The starting design is a nanobody modelled against a predicted nuclease of the RNase H fold, HicB family, from Paraburkholderia. Its three CDR loops lie across a target helix and the neighbouring strands and loops. All structures and outcomes here come from computation, and none has been measured.

Target sequence: MNILTIDNHRAVVTYDPDTDMLRGEFLGLNGGADFYASDIPTLKAEGSRSLAAFLEVCKENGIDPFRHFSGRFNARINPELHARAVETAAAEGISLNQLIERAIEHEVMT

Starting nanobody: QVQLVESGGGLVQAEGSLRLSCLVSGDTFSYSLLGWYRQAPGKQREFVARIFASGRTEYADSVRGRFTISKDNSKKTLYLQMGSLQPEDTAVYYCRLYSGGSYWGQGTQVTVSS

Computed backbone of the complex, before any changes:
Amino acid sequence: MNILTIDNHRAVVTYDPDTDMLRGEFLGLNGGADFYASDIPTLKAEGSRSLAAFLEVCKENGIDPFRHFSGRFNARINPELHARAVETAAAEGISLNQLIERAIEHEVMT
Amino acid sequence: QVQLVESGGGLVQAEGSLRLSCLVSGDTFSYSLLGWYRQAPGKQREFVARIFASGRTEYADSVRGRFTISKDNSKKTLYLQMGSLQPEDTAVYYCRLYSGGSYWGQGTQVTVSS
């Protein structure tokens, strides 16, 4: 997984076999502003233009262009795993929320 | 949800012209990659032209110089101006929007007679 920074916004870059191009997808936007090109310099330019157009649309419609994350969410997991997480947290002297946050951090920071 | 509706196809004589239109619903039109594809009977669907959010365009070699892709963001409409049409251009023409995946129109038939 490759990350580009375009105008201080992060985007994931992948190969798109359907178009035989590089595809960029911005992270943290309140909507999609995907962009495509066959080389990295052109991809960065396309990303800047797509982002600018997205931001203009948001401004014109009074929409916050960025996603906001409260840190609150709902999850549904295997009941046996849920029980083990509760037991593990108790054994370590931390809350279930703290255990979950640590587990998520481990998965997303690698 | 995104819907694409093509129009403007029909029967035209060789060396004639047609203008195809594709009306796109949804909010992503102005910053999405848009394109035209075509499929002749018994052949695979092939790329014709695309237009990027920047306004940059690309064409298949077989249509370069004869076809022009354009768009109108205010009308959310993609266009294909087809000139110097030949019988080999006979196909169903599809518009395509790239936004987290691909969205396709239903297609419009273009038939070029000699």

Residues are numbered sequentially along each chain, not by an antibody scheme. In CDR1, binder Y31 nestles among target G32, A33, S50, A53, F54 and V57, while binder L33 leans on target Y36. In CDR2, binder R50 and F52 meet target M21, and binder S54 and R56 engage target E46. In CDR3, binder R96 pairs with target D18, binder Y98 covers target T19 and Y36, and the backbone of binder G100 hydrogen-bonds to target D34.

Each design makes one or two swaps in the reference, the best binder so far, and is compared with it.

## Design 1: S30I+A53S

Q: Binder S30 grazes target A53 and V57, and binder A53 grazes target E46 and S50. What does S30I+A53S do?

A: The pair is predicted to destabilize the complex severely, and the reference stays. No reliable pose emerges. Added bulk beside the target helix may be responsible, but the effects of the two swaps cannot be separated.

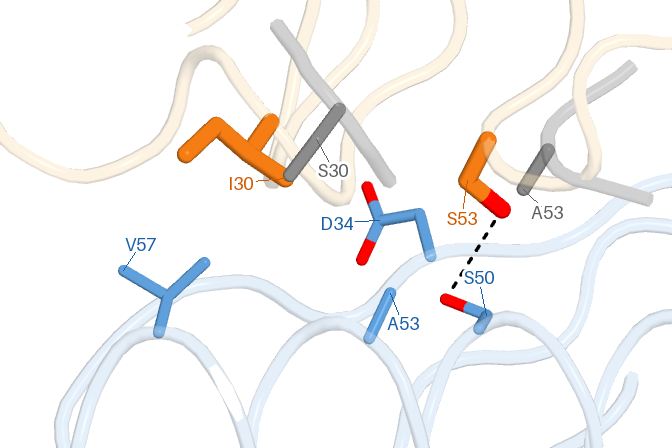
S30I+A53S near target D34, S50, A53 and V57, with old side chains in gray, new ones in orange and target residues in blue. These views use one predicted model apiece and draw its polar contacts as dashes; some don't hold up in repeat predictions, and the text doesn't count them.

## Design 2: Y31E+R96G

Q: Binder Y31 sits between the target's helix and its G32–A33 loop, and binder R96 forms a salt bridge with target D18. How does Y31E+R96G fare?

A: A large destabilization is predicted, so neither swap is kept. The binder cannot be placed with confidence. Putting a charge in a mostly nonpolar site and deleting a salt bridge could each be costly.

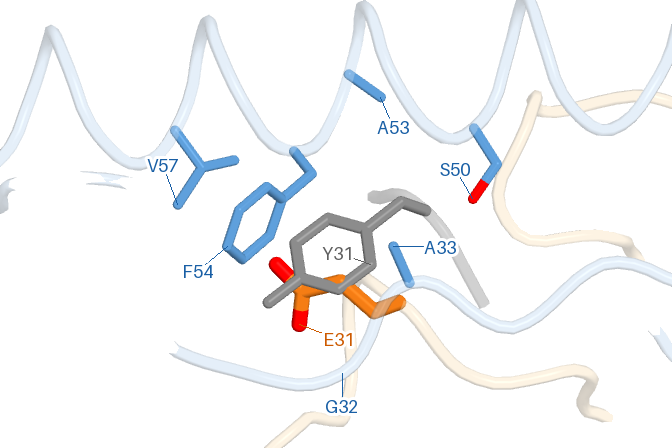
Y31E with target G32, A33, S50, A53, F54 and V57.

## Design 3: S30A+S99Q

Q: Binder S30 only brushes target A53 and V57, as binder S99 does target D34. What comes of S30A+S99Q?

A: These swaps are predicted to stabilize the complex, and both enter the reference. Binder A30 remains marginal, but binder Q99 lies against target G32, A33 and D34 and hydrogen-bonds to the backbone of the latter two. Glutamine's longer reach and amide tip probably help, although this design alone cannot divide the credit.

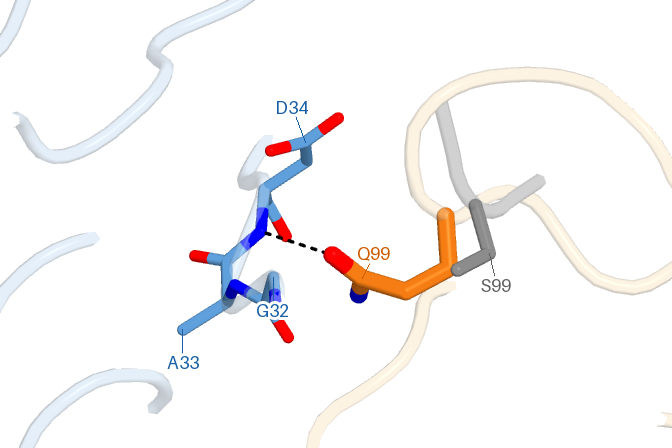
S99Q beside target G32, A33 and D34.

## Design 4: Y31N

Q: In the reference, binder Y31 rests on target A33, S50, A53, F54 and V57, and its backbone hydrogen-bonds to target S50. What does Y31N change?

A: It is predicted to destabilize the complex and is dropped. Binder N31 retains the contacts with target S50 and F54 and adds a hydrogen bond to the backbone of target G32. Packing on target A33, A53 and V57 disappears, and binder A53 loses its contact with target S50. The new bond apparently cannot make up for the surface the ring covers.

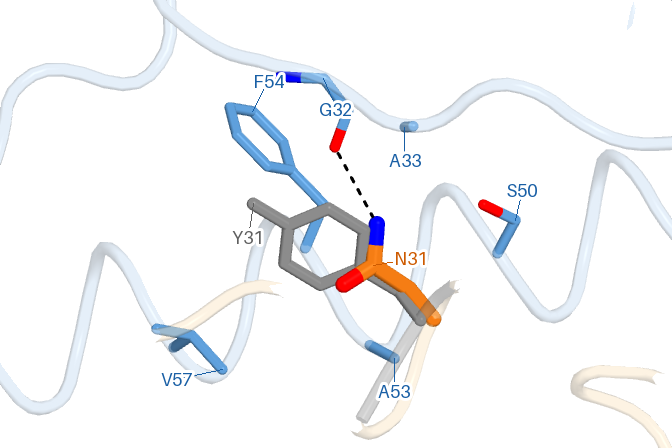
Y31N among target G32, A33, S50, A53, F54 and V57.

## Design 5: S102E

Q: Binder S102 makes only glancing contact with target D18. What follows from S102E?

A: The complex is predicted to be destabilized, so serine stays. Binder E102 brings a negative charge close to that of target D18, and binder A53 no longer rests on target S50. Repulsion is the likely cause, even at the rim of the interface.

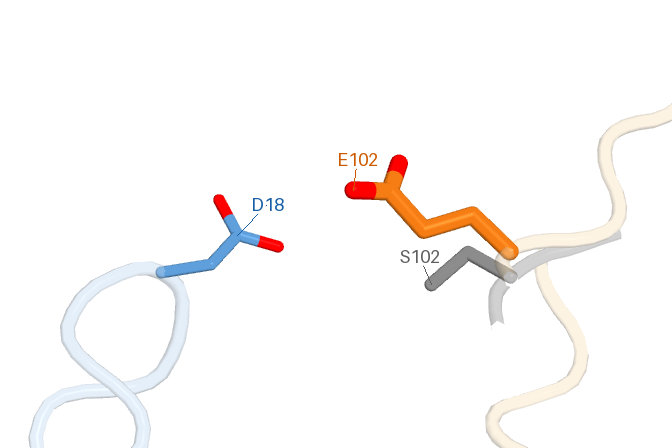
S102E next to target D18.

## Design 6: Q99V

Q: Binder Q99 lies along target G32, A33 and D34, hydrogen-bonding to that loop's backbone. What happens with Q99V?

A: Valine is predicted to destabilize the complex sharply, and glutamine is retained. Binder V99 just skims target D34. Being short and nonpolar, its side chain cannot reproduce the hydrogen bonds, which supports the view that glutamine contributes to the gain in design 3.

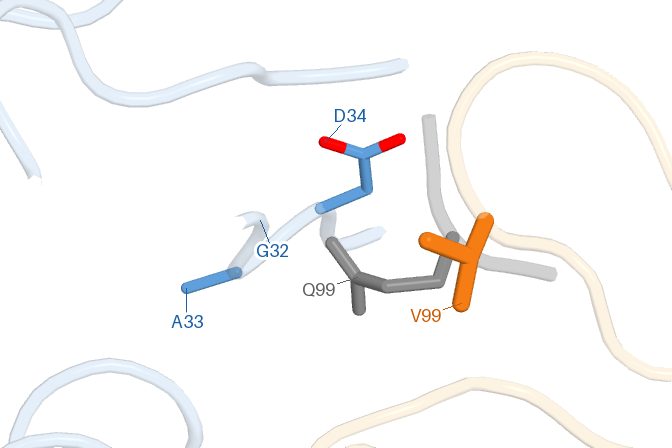
Q99V with target G32, A33 and D34.

## Design 7: Y31L

Q: The ring of binder Y31 occupies a largely hydrophobic patch that includes target A53, F54 and V57. How does Y31L compare?

A: The prediction is a strongly destabilized complex, and the reference stands. There is no trustworthy pose to inspect. Hydrophobicity alone seems insufficient here, perhaps because branched leucine has neither tyrosine's flat shape nor its polar tip.

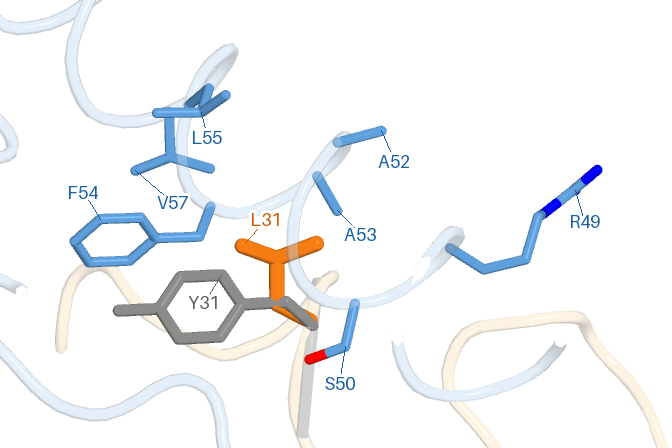
Y31L laid onto the earlier design's pose, near target residues including S50, A53, F54 and V57.

## Design 8: F52Y

Q: Binder F52 presses against target M21, Y36 and E46. What is the effect of adding a hydroxyl with F52Y?

A: This swap is predicted to destabilize the complex greatly and is discarded. Binder Y52 keeps only target Y36, while binder Q99 loses both its packing and its hydrogen bond with target D34. The hydroxyl may not fit this site, shifting the binder enough to disturb CDR3.

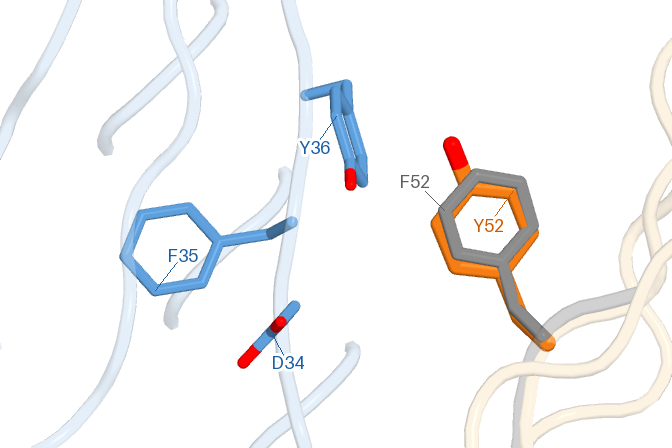
F52Y with the old binder laid onto the new pose, beside target D34, F35 and Y36.

## Design 9: L33A

Q: Binder L33 leans on the ring of target Y36. Where does L33A lead?

A: It leads to a large predicted destabilization, so leucine remains. The binder's position becomes uncertain. Trimming the side chain to a methyl group plausibly leaves a gap beside target Y36, which CDR2 and CDR3 also contact.

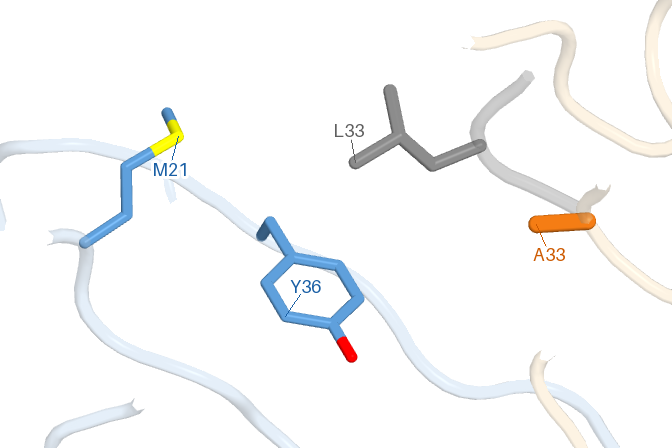
L33A near target M21 and Y36.

## Design 10: Y31F

Q: Binder Y31 spans target A33 and the helix face from target S50 to V57. What does Y31F, which removes only the hydroxyl, do?

A: Phenylalanine is predicted to destabilize the complex heavily and is not adopted. No dependable pose results. The hydroxyl appears to matter, but the reference's contacts do not explain why, since the hydrogen bond to target S50 comes from the binder's backbone.

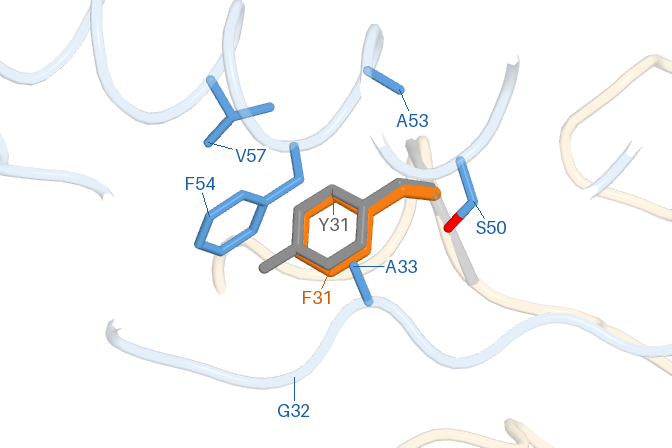
Y31F with target G32, A33, S50, A53, F54 and V57.

## Design 11: Y31T

Q: Binder Y31 covers target A33, S50, A53, F54 and V57. How does the small polar side chain of Y31T fare?

A: The complex is predicted to be much destabilized, and tyrosine stays. The binder adopts a different pose, with its T31 hydrogen-bonding to the backbone of target N30, pairing backbone to backbone with target G32, and contacting target F54, C58 and I63. The shift suggests that tyrosine helps set the binder's position.

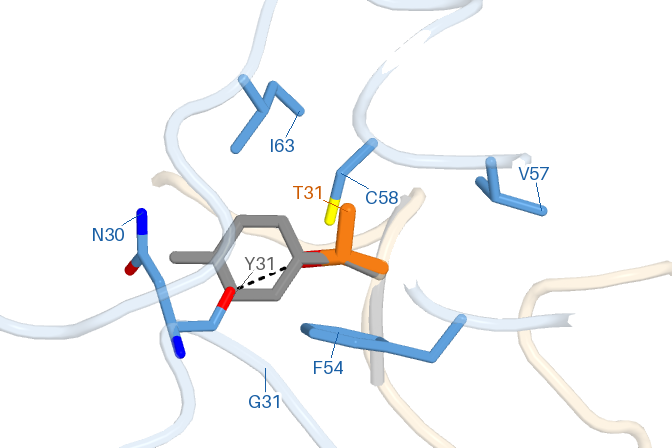
Y31T with the old binder laid onto the new pose, near target N30, G31, F54, V57, C58 and I63.

## Design 12: Y31H+S54H

Q: Binder Y31 fills the patch around target F54, while binder S54 hydrogen-bonds to target E46 and touches target R49. What does Y31H+S54H bring?

A: Together the histidines are predicted to destabilize the complex severely, and neither is kept. The pose is unresolved. Histidine may cover too little at binder position 31, crowd the helix at position 54, or both.

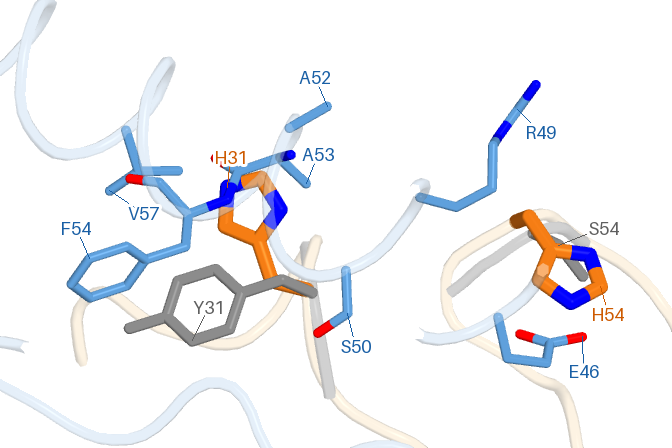
Y31H+S54H laid onto the earlier design's pose, along target residues including E46, R49, S50, F54 and V57.

## Design 13: R56E

Q: Binder R56 forms a salt bridge with target E46. What happens when R56E reverses the charge?

A: The reversal is predicted to destabilize the complex, leaving the reference as it is. Binder E56 finds no lasting partner. Binder Y31 and A53 lose their hold on target S50, though that tyrosine gains a hydrogen bond to the backbone of target G32. The salt bridge probably helps seat the binder against the helix.

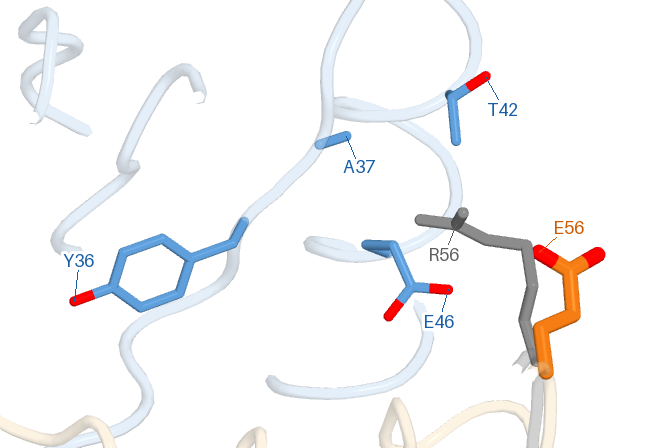
R56E with target Y36, A37, T42 and E46.

## Design 14: L33F+S54H

Q: Binder L33 contacts target Y36, and binder S54 contacts target E46 and R49. How does L33F+S54H turn out?

A: A major destabilization is predicted, and the pair is set aside. No convincing arrangement is found. Either ring could overfill its site, but neither swap is tested alone.

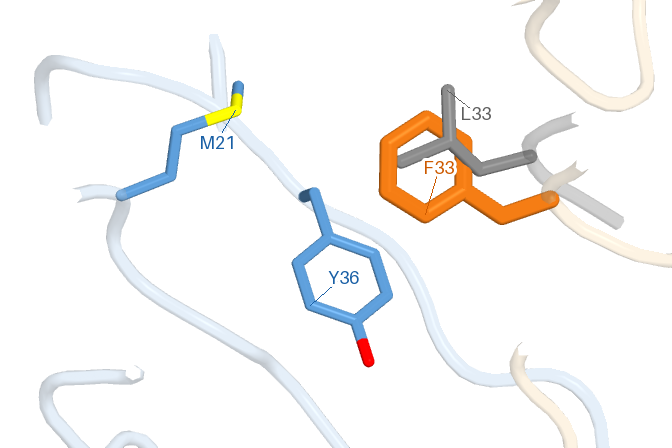
L33F beside target M21 and Y36.

## Design 15: A53M

Q: In the reference, binder A53 rests against target S50. What does A53M do there?

A: Methionine is predicted to destabilize the complex strongly and is not carried forward. With no reliable pose, the cause is uncertain, but its long side chain may not fit between CDR2 and the target helix.

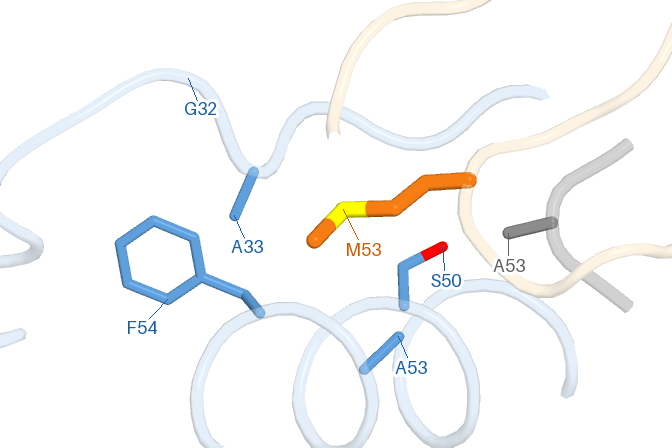
A53M with target G32, A33, S50, A53 and F54.

## Design 16: S54M

Q: Binder S54 offers its hydroxyl to target E46 and lies against target R49. What results from S54M?

A: The swap is predicted to destabilize the complex, so serine is retained. Binder M54 still touches target R49, but the hydrogen bond to target E46 is gone, which likely explains the cost. Elsewhere, binder Y31 gains a hydrogen bond to the backbone of target G32, and binder A53 stops resting on target S50.

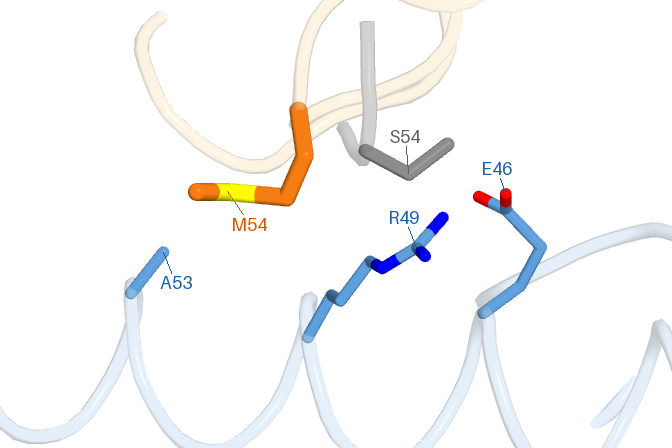
S54M near target E46, R49 and A53.

## Design 17: Y98T

Q: Binder Y98 lies over target T19 and Y36. How does Y98T compare?

A: Threonine is predicted to stabilize the complex, making this the new reference. Binder T98 keeps target Y36 and gives up target T19. New hydrogen bonds join the backbone of binder S54 to target E46 and that of binder G100 to target Y36. Target S50 loses its hydrogen bond with binder Y31 and its packing with binder A53. The smaller side chain may let the loops settle into a better overall fit.

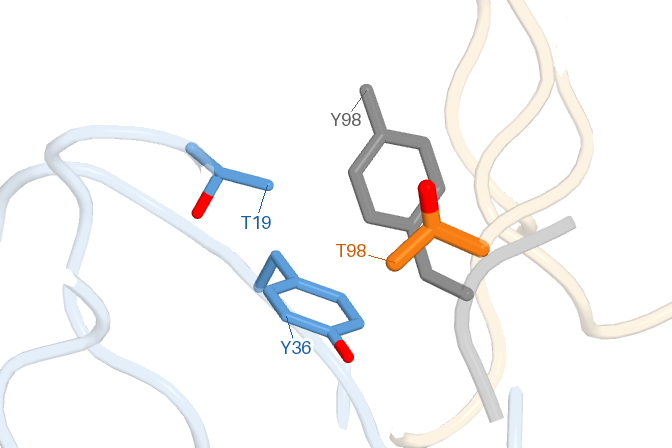
Y98T beside target T19 and Y36.

## Design 18: A53V

Q: Binder A53 now only grazes target E46 and S50. What does A53V do there?

A: The complex is predicted to be stabilized, and valine joins the reference. Binder V53 fits against target R49 and S50, and its backbone hydrogen-bonds to target E46. A compact branched side chain seems to fill space where methionine may be too long, although methionine is tested in a reference that lacks Y98T.

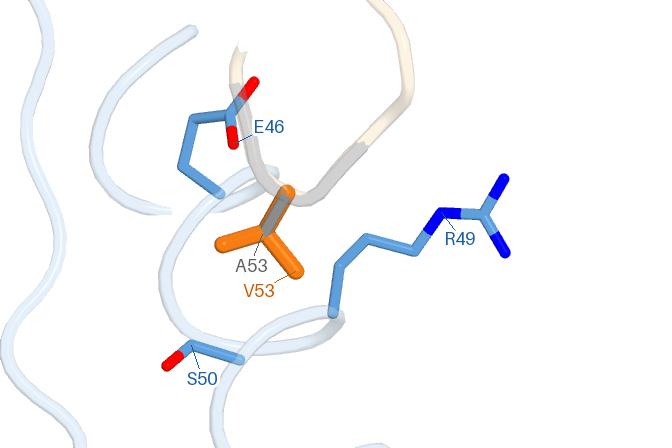
A53V with target E46, R49 and S50.

## The final design

The best overall is design 18, which carries S30A+A53V+Y98T+S99Q. It is predicted to stabilize the complex greatly relative to the start, and its interface is modelled with confidence.

Final nanobody: QVQLVESGGGLVQAEGSLRLSCLVSGDTFAYSLLGWYRQAPGKQREFVARIFVSGRTEYADSVRGRFTISKDNSKKTLYLQMGSLQPEDTAVYYCRLTQGGSYWGQGTQVTVSS

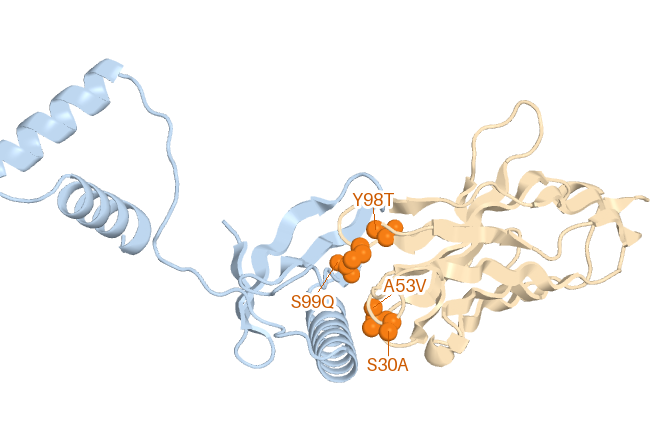
The whole final complex, with the target in pale blue, the binder in pale orange and side chains that differ from the start as orange spheres.

## What this target wants

In CDR1, the predictions favor tyrosine at binder position 31, covering target A33, S50, A53, F54 and V57. No replacement tried matches it, not even phenylalanine. Around target Y36 and M21 they favor closely fitted nonpolar side chains, binder L33 and F52, with binder R50 also contacting target M21.

Along the target helix, they favor compact binder V53, a hydroxyl at binder S54 and a positive charge at binder R56, all engaging target E46 through backbone or side chain. In CDR3, they prefer the small binder T98 against target Y36 and the long amide of binder Q99 reaching the backbone of target A33 and D34, with binder G100 adding backbone hydrogen bonds.

The predictions argue against negative charge at binder positions 56 and 102, which face acidic target residues, and against methionine at binder 53 or 54. They also disfavor a hydroxyl on binder F52, alanine in place of binder L33, and a short nonpolar residue at binder 99.